# Fitting a nanobody to a bacterial thioredoxin-like protein

How does a binder grip a surface that mixes greasy side chains with charges of both signs? The target, a bacterial thioredoxin-like fold domain-containing protein, poses this problem across a helix, a loop and a strand. Covering its nonpolar atoms is favorable, but any polar group that loses its water needs a new partner.

Target sequence: MKIQVLGPGCARCKQLTANAQKAVMELDLDATVEKVEDLHEMMKYRVLSTPALVVDGTVKSLGRVLTPEAIKDLLRA

Starting nanobody: QVQLVESGGGLVQAGDSLTLSCAASGRTDSIYFMGWFRQHPGKEREFVASILWDDGFTYYADSVKGRFTISRDDVKNMVYLQMNSLKPEDTAVYYCAANSLNTPTKRSSKYNYWGQGTQVTVSS

Here is the predicted structure of the unmutated complex.
């Protein structure tokens, strides 16, 4: 499983990254969490709002800092 | 290579506090996570706490949440485990560990570097 946080590296982006890392740890998933801060890479997902959460190439959230609990619910679905 | 050295273990009574220290040396710029595991007699190592090197985000096992606090000093390359309200069931060998992989995990098999262990004994 590959989890990506898209955004320019602002405080909201950092918090979403930390929340995703916490969710992965709590679910004990074999997943990577990475930041995508390069504009060209972000354009491939055609996201208009940051931070964005992308799971295995699929955009799951836009413009929100999801709680670890909300992310866990997304990763279970 | 990264070398980890634990210190601060000892014998204490239930309800006491103790602080463990972990000194990291070598290629510390490659560390992604640092944390603590513990091993009860005859058991496998179990996760205690971790801290993200970059952002300082912390995670705790349910059994220690609210009693233990992990912290770091980036200048000294130190990680600390403050253990409060100690119980006899906290008796174990405590290991400092580090992970250079970009995988948030409680799994000991994913940690690349380990200290020698320090004994913590909590008498009732």
């Amino acid at each position: 499983m590959k989890i990506q946080v898209l955004g320019p590296g602002c405080a909201r982006c950092k918090q979403l990254t930390a929340n995703a890392q916490k969710a992965v740890m709590e679910l004990d998933l074999d997943a990577t969490v990475e930041k995508v801060e390069d504009l060209h890479e972000m354009m491939k997902y055609r996201v208009l709002s940051t931070p964005a959460l992308v799971v295995d190439g699929t955009v799951k959230s836009l413009g929100r800092v999801l709680t670890p609990e909300a992310i866990k619910d997304l990763l279970r679905a | 290579q990264v070398q980890l050295v634990e210190s601060g273990g000892g014998l204490v009574q239930a309800g006491d506090s103790l602080t463990l220290s972990c000194a990291a040396s070598g290629r510390t710029d490659s560390i992604y996570f640092m944390g603590w595991f513990r091993q009860h007699p005859g058991k496998e190592r179990e996760f205690v706490a971790s801290i993200l090197w970059d952002d300082g985000f912390t995670y705790y096992a349910d059994s220690v949440k609210g009693r233990f606090t992990i912290s770091r000093d980036d200048v000294k390359n130190m990680v600390y485990l403050q253990m409060n309200s100690l119980k006899p069931e906290d008796t174990a060998v405590y290991y400092c560990a580090a992970n250079s992989l970009n995988t948030p995990t409680k799994r000991s098999s994913k940690y690349n570097y380990w200290g020698q262990g320090t004994q913590v004994t909590v008498s009732s």

The target's helix presents Ala18, Gln21, Lys22, Val24, Met25 and Glu26, its loop carries Asp28 and Asp30, and its strand runs through Thr32, Val33 and Lys35. Numbering is sequential along each chain and follows no antibody scheme. Each step mutates the nanobody, starting from the best design so far and comparing against it. All structures and outcomes here are predictions from a model, untested by experiment.

## Phe33 to Ile

The binder's Phe33, in CDR1, has no lasting contact with the target. In what direction, if any, would Ile move predicted binding?

Upward, and the mutation is kept. Ile33 makes no lasting contact either, so the contacts do not explain the gain.

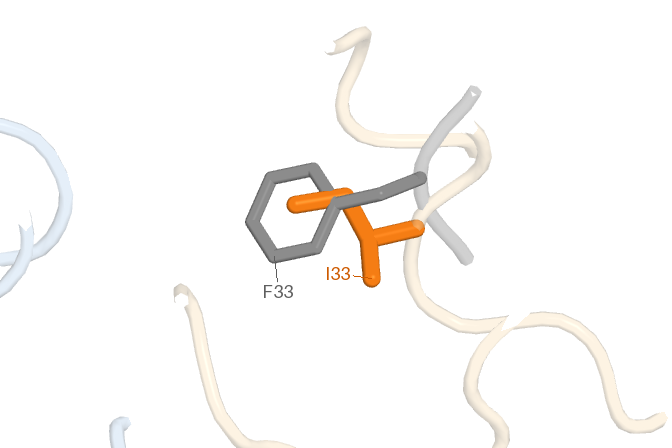
Phe33 to Ile, with the old side chain gray and the new one orange; target residues, blue in other close-ups, are too distant to draw. In every panel, a dashed line is a polar contact in that particular model; the text counts only contacts that most of the models share.

## Asp54 to Tyr, Tyr59 to His, Pro104 to Leu, Lys106 to Glu

In CDR2, Asp54 forms a salt bridge with target Lys35, and Tyr59 rests on target Met25 and Glu26. In CDR3, Pro104 covers target Gln21, Val24, Met25 and Val33, while Lys106 hydrogen-bonds to the Met25 backbone. Is this variant predicted to be a stronger or weaker binder than the best design so far?

Much weaker, with no reliable bound arrangement. Glu106 may be repelled by the target's acidic loop, but any of the four mutations could contribute.

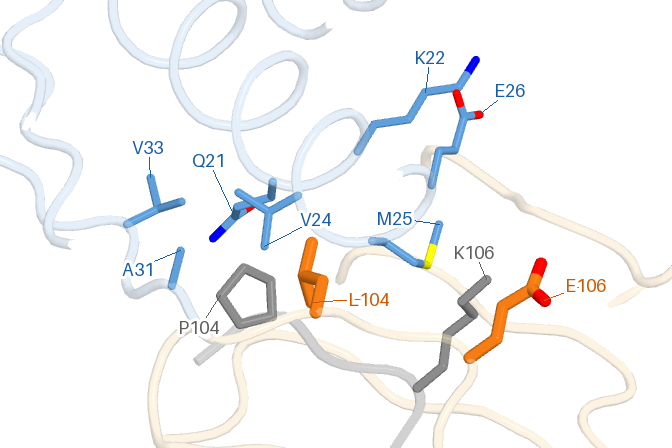
Pro104 to Leu and Lys106 to Glu, with target Gln21, Val24, Met25 and Val33.

## Arg107 to Gly

Arg107, in CDR3, lies against target Asp28, pairing with its charge and hydrogen-bonding to its backbone. Does Gly leave modelled binding intact?

No, it severely impairs binding, and the binder's placement becomes uncertain. Gly has no side chain to answer the acid and may also loosen the loop.

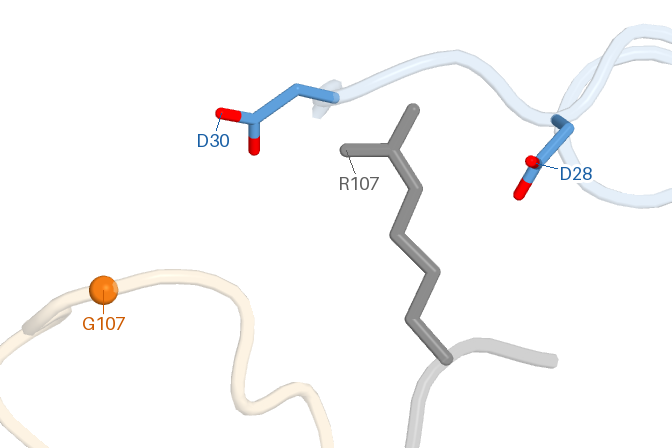
Arg107 to Gly, overlaid on the earlier pose, with target Asp28 and Asp30.

## Phe57 to Leu, Tyr59 to Asn, Thr103 to Ser, Arg107 to Leu

CDR2's Phe57 sits on target Ala18, and Tyr59 on target Met25 and Glu26. CDR3's Thr103 grazes target Ala31 and Thr32, while Arg107 holds target Asp28. How does this combination look for binding?

Poor; predicted binding deteriorates, and no dependable complex emerges. Losing two aromatic rings and a salt bridge is a plausible cause, though their shares cannot be separated.

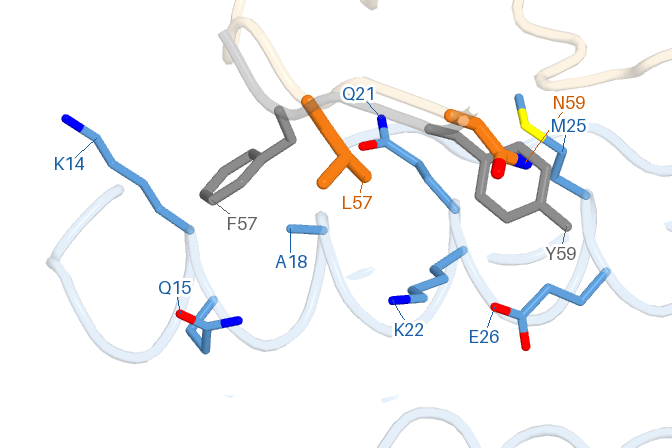
Tyr59 to Asn and Phe57 to Leu, with target Ala18, Lys22, Met25 and Glu26.

## Phe57 to Thr

Here Phe57, which leans on target Ala18, changes alone. Does Thr strengthen or weaken the computed complex?

It weakens it greatly, leaving the docking unresolved. A short, partly polar side chain probably cannot cover the helix as the broad ring does.

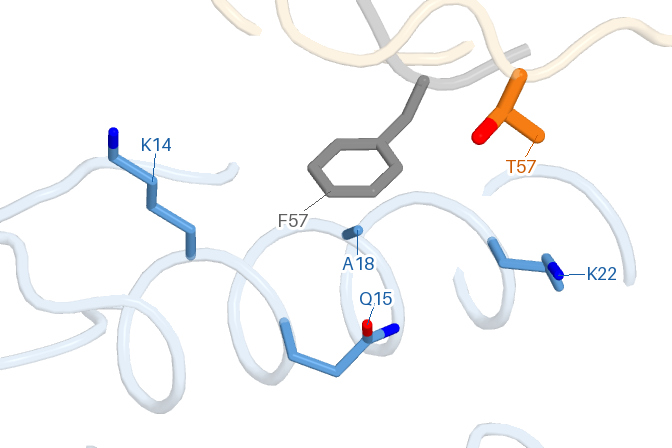
Phe57 to Thr, with target Lys14, Gln15, Ala18 and Lys22.

## Asp54 to Glu

Asp54 and its neighbor Asp55 both pair with target Lys35. What does lengthening Asp54 to Glu do to predicted affinity?

Nothing meaningful; it holds steady, and Asp stays. Glu54 keeps the salt bridge while Asp55 loses its own, suggesting that one acid can satisfy this lysine.

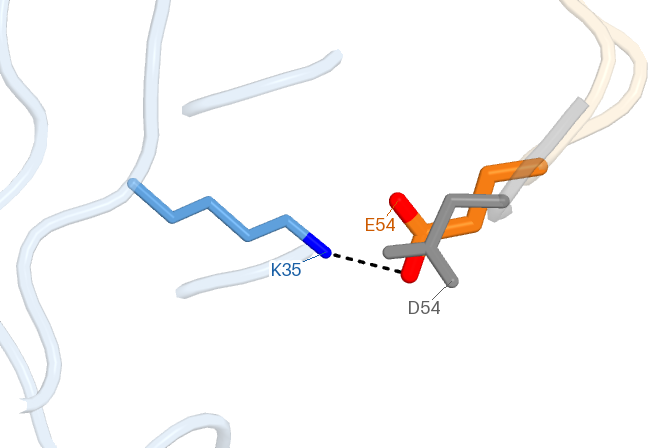
Asp54 to Glu, with target Lys35.

## Tyr32 to Leu, Ser50 to Gln, Tyr59 to Asp, Arg107 to Leu

CDR1's Tyr32 hydrogen-bonds to the target's Gln21 and Val33 backbone. CDR2's Ser50 brushes target Met25, Tyr59 covers target Met25 and Glu26, and Arg107 pairs with target Asp28. In what direction, if any, would these mutations move computed binding?

Sharply downward, with no trustworthy placement. Likely contributors are the lost polar bonds and a new acid beside target Glu26.

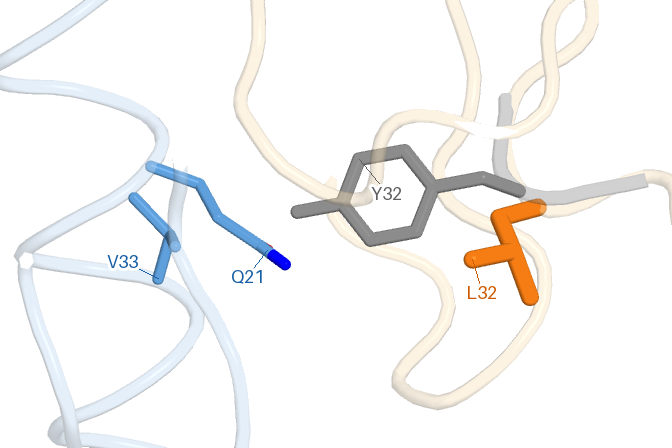
Tyr32 to Leu, overlaid on the earlier pose, with target Gln21 and Val33.

## Leu52 to Asn

Leu52, in CDR2, presses against target Gln21. Is the Asn variant expected to bind more strongly or more weakly?

Far more weakly, and its position on the target is unclear. Asn is similar in size but polar, so the position probably needs a nonpolar surface, even opposite a glutamine.

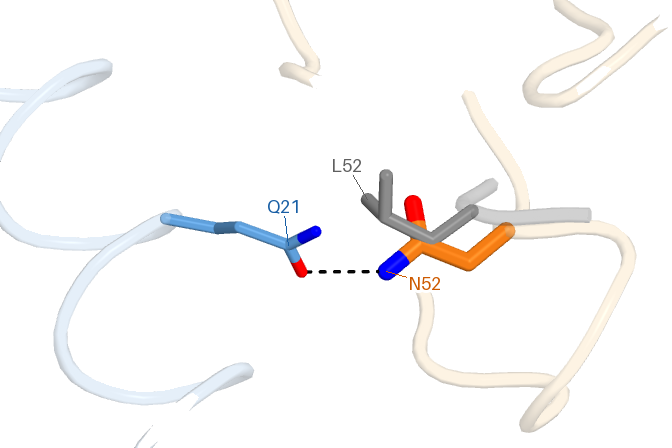
Leu52 to Asn, with target Gln21.

## Tyr32 to His, Ser50 to Asp, Phe57 to Leu, Arg107 to Tyr

Tyr32 bonds to target Gln21 and Val33, while Ser50, Phe57 and Arg107 meet target Met25, Ala18 and Asp28, respectively. Does replacing all four leave predicted binding intact?

No, it badly impairs binding, and the model settles on no clear complex. Among several possible causes, Tyr107 offers bulk without arginine's positive charge.

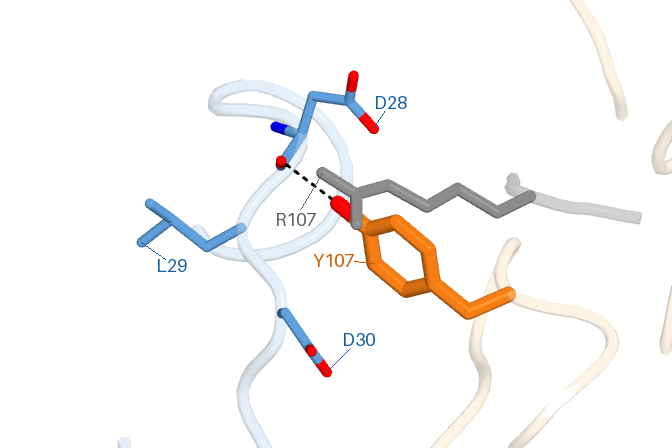
Arg107 to Tyr, with target Asp28, Leu29 and Asp30.

## Tyr32 to Phe, Ser50 to Ala, Thr105 to Val, Arg107 to Phe

Ser50 and CDR3's Thr105 skim target Met25. Tyr32 bonds to target Gln21 and Val33, and Arg107 to target Asp28. How does making all four nonpolar look for binding?

Very poor; modelled binding falls steeply, without a convincing docking. Three hydroxyls and a charge disappear together, and the added hydrophobicity apparently cannot replace them.

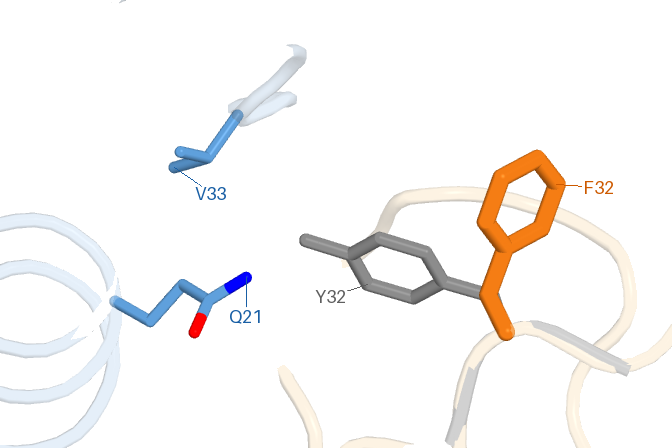
Tyr32 to Phe, overlaid on the earlier pose, with target Gln21 and Val33.

## Asp55 to Lys, Asn102 to Thr

Asp55 pairs with target Lys35, and CDR3's Asn102 shares a backbone hydrogen bond with target Val33. Does this step strengthen or weaken the predicted complex?

It weakens it, and the bound geometry is uncertain. The charge reversal could be responsible, or branched Thr could disturb the backbone pairing.

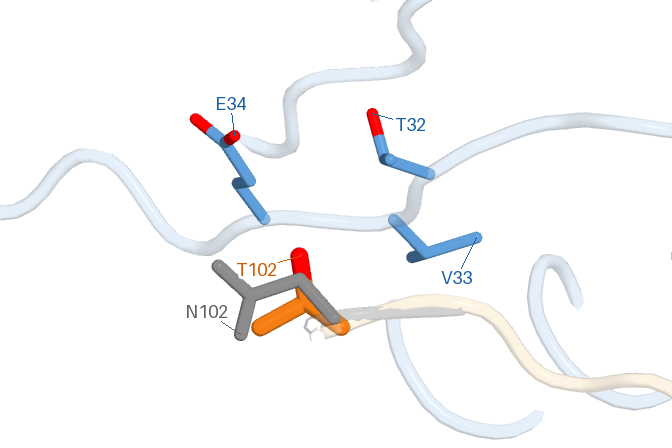
Asn102 to Thr, with target Thr32, Val33 and Glu34.

## Tyr59 to Phe, Asn102 to Pro

Tyr59 lies over target Met25 and Glu26, while Asn102 meets target Val33 backbone to backbone. What does this pair of mutations do to computed affinity?

It raises it, and both join Ile33 in the best design so far. Phe59 contacts target Lys22 and Met25. Pro102 keeps the backbone bond, which proline can accept through its carbonyl, and adds packing against target Thr32 and Glu34. Proline may stiffen the loop usefully, but neither mutation can be credited alone.

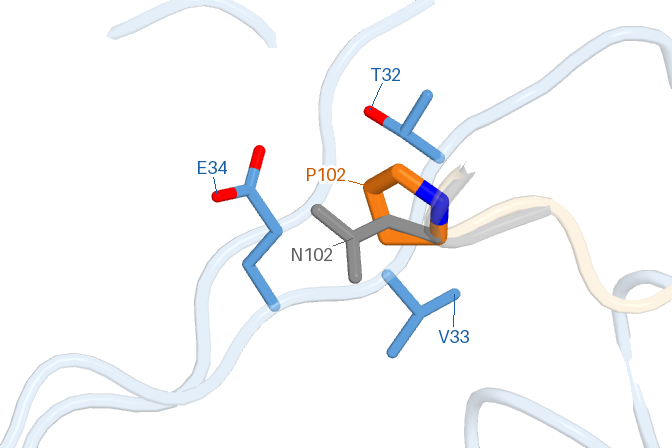
Asn102 to Pro, with target Thr32, Val33 and Glu34.

## Asp54 to Ala, Asp55 to Lys

Both aspartates form salt bridges with target Lys35. In what direction, if any, would replacing them move predicted binding?

Downward. Ala54 has no stable partner, and Lys55 only grazes target Lys14. Leaving target Lys35 without either acid is the likely cost.

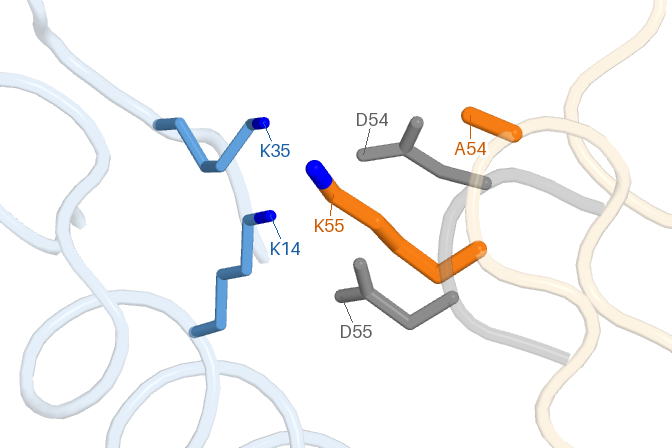
Asp54 to Ala and Asp55 to Lys, with target Lys14 and Lys35.

## Asp55 to Lys

This step replaces Asp55, one partner of target Lys35, and leaves Asp54. Is the variant predicted to be a stronger or weaker binder than the best design so far?

Neither, about on par, and it is not adopted. Lys55 lies along target Lys14 and Ala18, and binder Tyr32, Ile33 and Phe57 gain helix contacts. The previous step differs only at position 54, which suggests that Asp54 matters once its neighboring acid is gone.

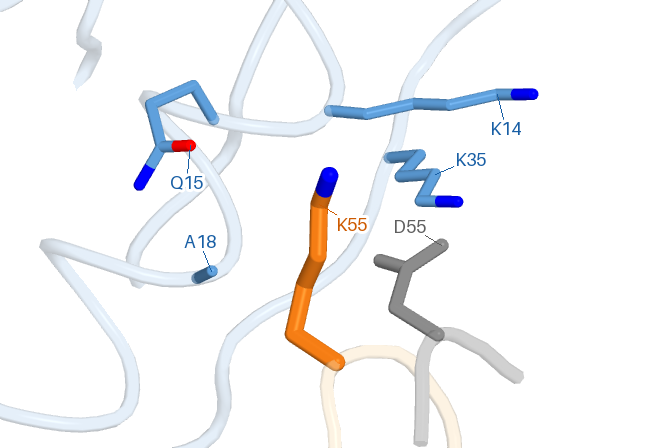
Asp55 to Lys, with target Lys14, Gln15, Ala18 and Lys35.

## Leu52 to Ile, Asp55 to Gln, Pro102 to Ile, Arg107 to Ser

Leu52 touches target Gln21, Pro102 lines the target strand, and Asp55 and Arg107 pair with target Lys35 and Asp28. Does this step leave modelled binding intact?

No, it impairs binding, and the binder shifts. Ile52 stays on target Gln21, Gln55 bonds to target Gln15, and Ile102 lies along target Val33 to Lys35. Ser107 finds no regular partner, while Tyr32 and Asp54 lose their polar bonds. The new contacts apparently fail to repay those losses.

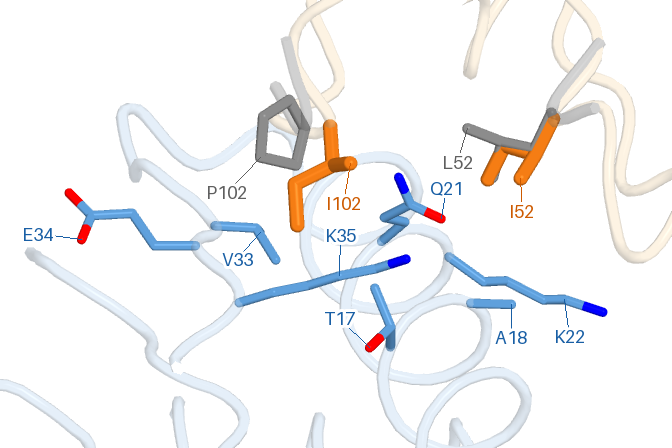
Pro102 to Ile and Leu52 to Ile, the old binder overlaid on the new pose, with target Gln21, Val33, Glu34 and Lys35.

## Tyr32 to Trp, Phe59 to Gly, Thr105 to Ile, Lys110 to Arg

Tyr32 bonds to target Gln21 and Val33, and Phe59 covers target Lys22 and Met25. Thr105 brushes that methionine, and CDR3's Lys110 pairs with target Asp30. How does this set look for binding?

Very poor; predicted binding drops heavily, with no reliable placement. Gly59 strips a ring from the interface and Trp32 may crowd it, though neither effect is isolated.

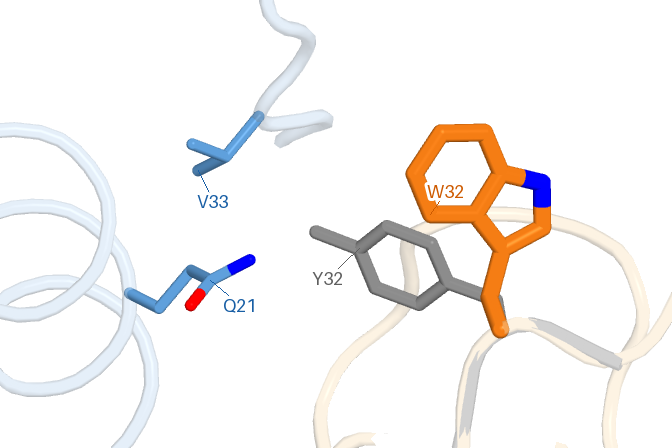
Tyr32 to Trp, overlaid on the earlier pose, with target Gln21 and Val33.

## Ser50 to Leu, Leu52 to Ile, Asp54 to Ala, Pro104 to Leu

Ser50 grazes target Met25, Leu52 meets target Gln21, and Asp54 pairs with target Lys35. Pro104 sits among target Gln21, Val24, Met25 and Val33. Does this step strengthen or weaken the computed complex?

It strengthens it greatly, and all four mutations are carried forward. Leu104 keeps the three helix contacts and gains a backbone hydrogen bond with target Ala31, perhaps because leucine has the amide hydrogen that proline lacks. Leu50 and Ile52 touch what their predecessors did, and Ala54 has no steady partner.

Elsewhere, Asp55 now bonds to target Gln21, Tyr32 loses its hydrogen bonds, and Phe57 trades target Ala18 for Gln21 and Lys22. The credit belongs to the combination, since Ile52, Ala54 and Leu104 each also appear in an earlier losing variant.

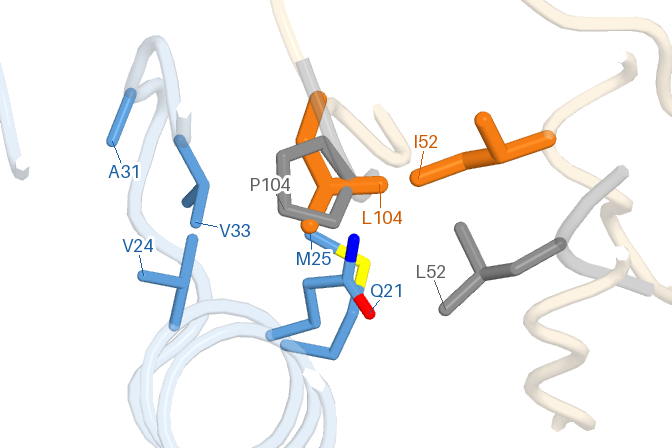
Pro104 to Leu and Leu52 to Ile, with target Gln21, Val24, Met25, Ala31 and Val33.

## Asp55 to Lys beside Ala54

Asp55 now hydrogen-bonds to target Gln21. What does Lys do to predicted affinity in this setting?

It lowers it, so Asp stays. The hydrogen bond goes, and Lys55 sits near the like charge of target Lys35. The same mutation is neutral beside Asp54, which plausibly offsets the added charge in a way Ala54 cannot.

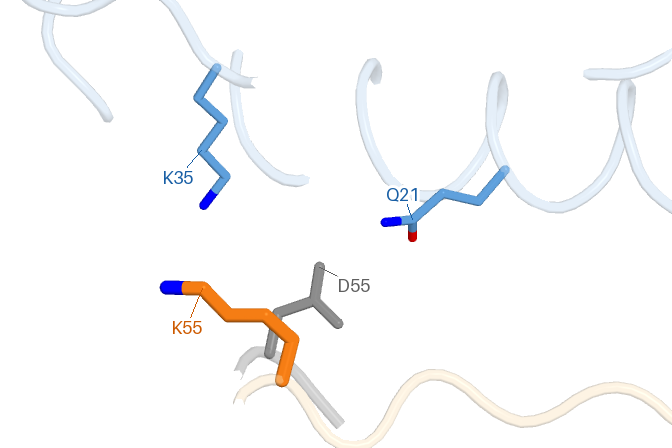
Asp55 to Lys, with target Gln21 and Lys35.

## Phe57 to Gly, Leu104 to Phe

Phe57 spans target Gln21, Lys22 and Met25. Leu104 nestles against the same helix and bonds to the backbone of target Ala31. In what direction, if any, would these mutations move modelled binding?

Steeply downward, with the binder repositioned. Gly57 loses hold of the target, Phe104 switches its backbone bond to target Val33, and Asp55 releases target Gln21. The missing ring at 57 fits the earlier Thr result, although extra bulk at 104 may also contribute.

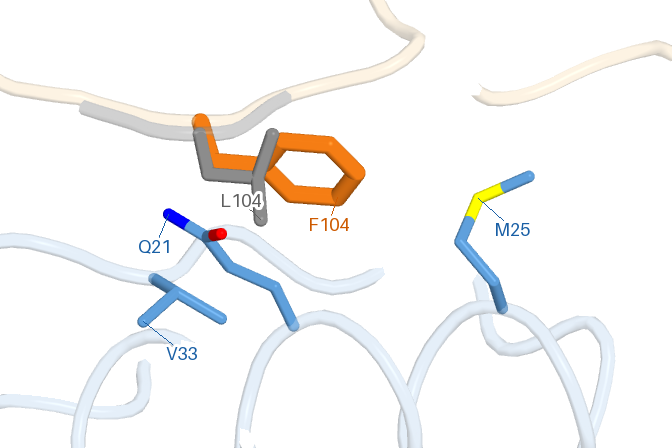
Leu104 to Phe, the old binder overlaid on the new pose, with target Gln21, Met25 and Val33.

## What this target asks of a binder

The best design overall carries Phe33 to Ile, Ser50 to Leu, Leu52 to Ile, Asp54 to Ala, Tyr59 to Phe, Asn102 to Pro and Pro104 to Leu. It is predicted to bind far better than the start, with moderate confidence in the interface.

Final sequence: QVQLVESGGGLVQAGDSLTLSCAASGRTDSIYIMGWFRQHPGKEREFVALIIWADGFTFYADSVKGRFTISRDDVKNMVYLQMNSLKPEDTAVYYCAANSLPTLTKRSSKYNYWGQGTQVTVSS

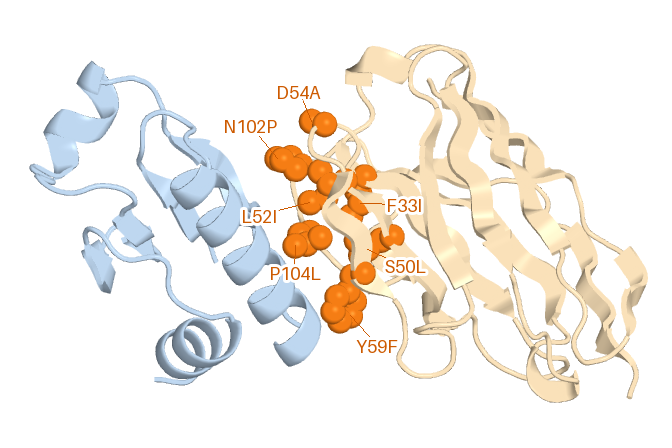
The final complex, with the target pale blue, the binder pale orange and side chains that differ from the start as orange spheres.

The predictions favor a nonpolar cover over the target helix around Gln21 and Met25, with aliphatic side chains at binder positions 52 and 104 and aromatic rings at 57 and 59. Pro102 suits the edge of the target strand, though its benefit is seen only together with Phe59. Ile33 helps without a steady contact.

Around that core, they favor complementary polar groups. The binder's Lys106 and Arg107 pair with target Asp28, while Arg107 and Thr105 engage target Asp30. At least one acid is preferred at binder position 54 or 55, near target Lys35 and Gln21.

They argue against a small residue at 57, a polar one at 52, and Lys55 without an acid beside it. They also favor keeping Arg107, since every variant that replaces it is predicted to bind worse.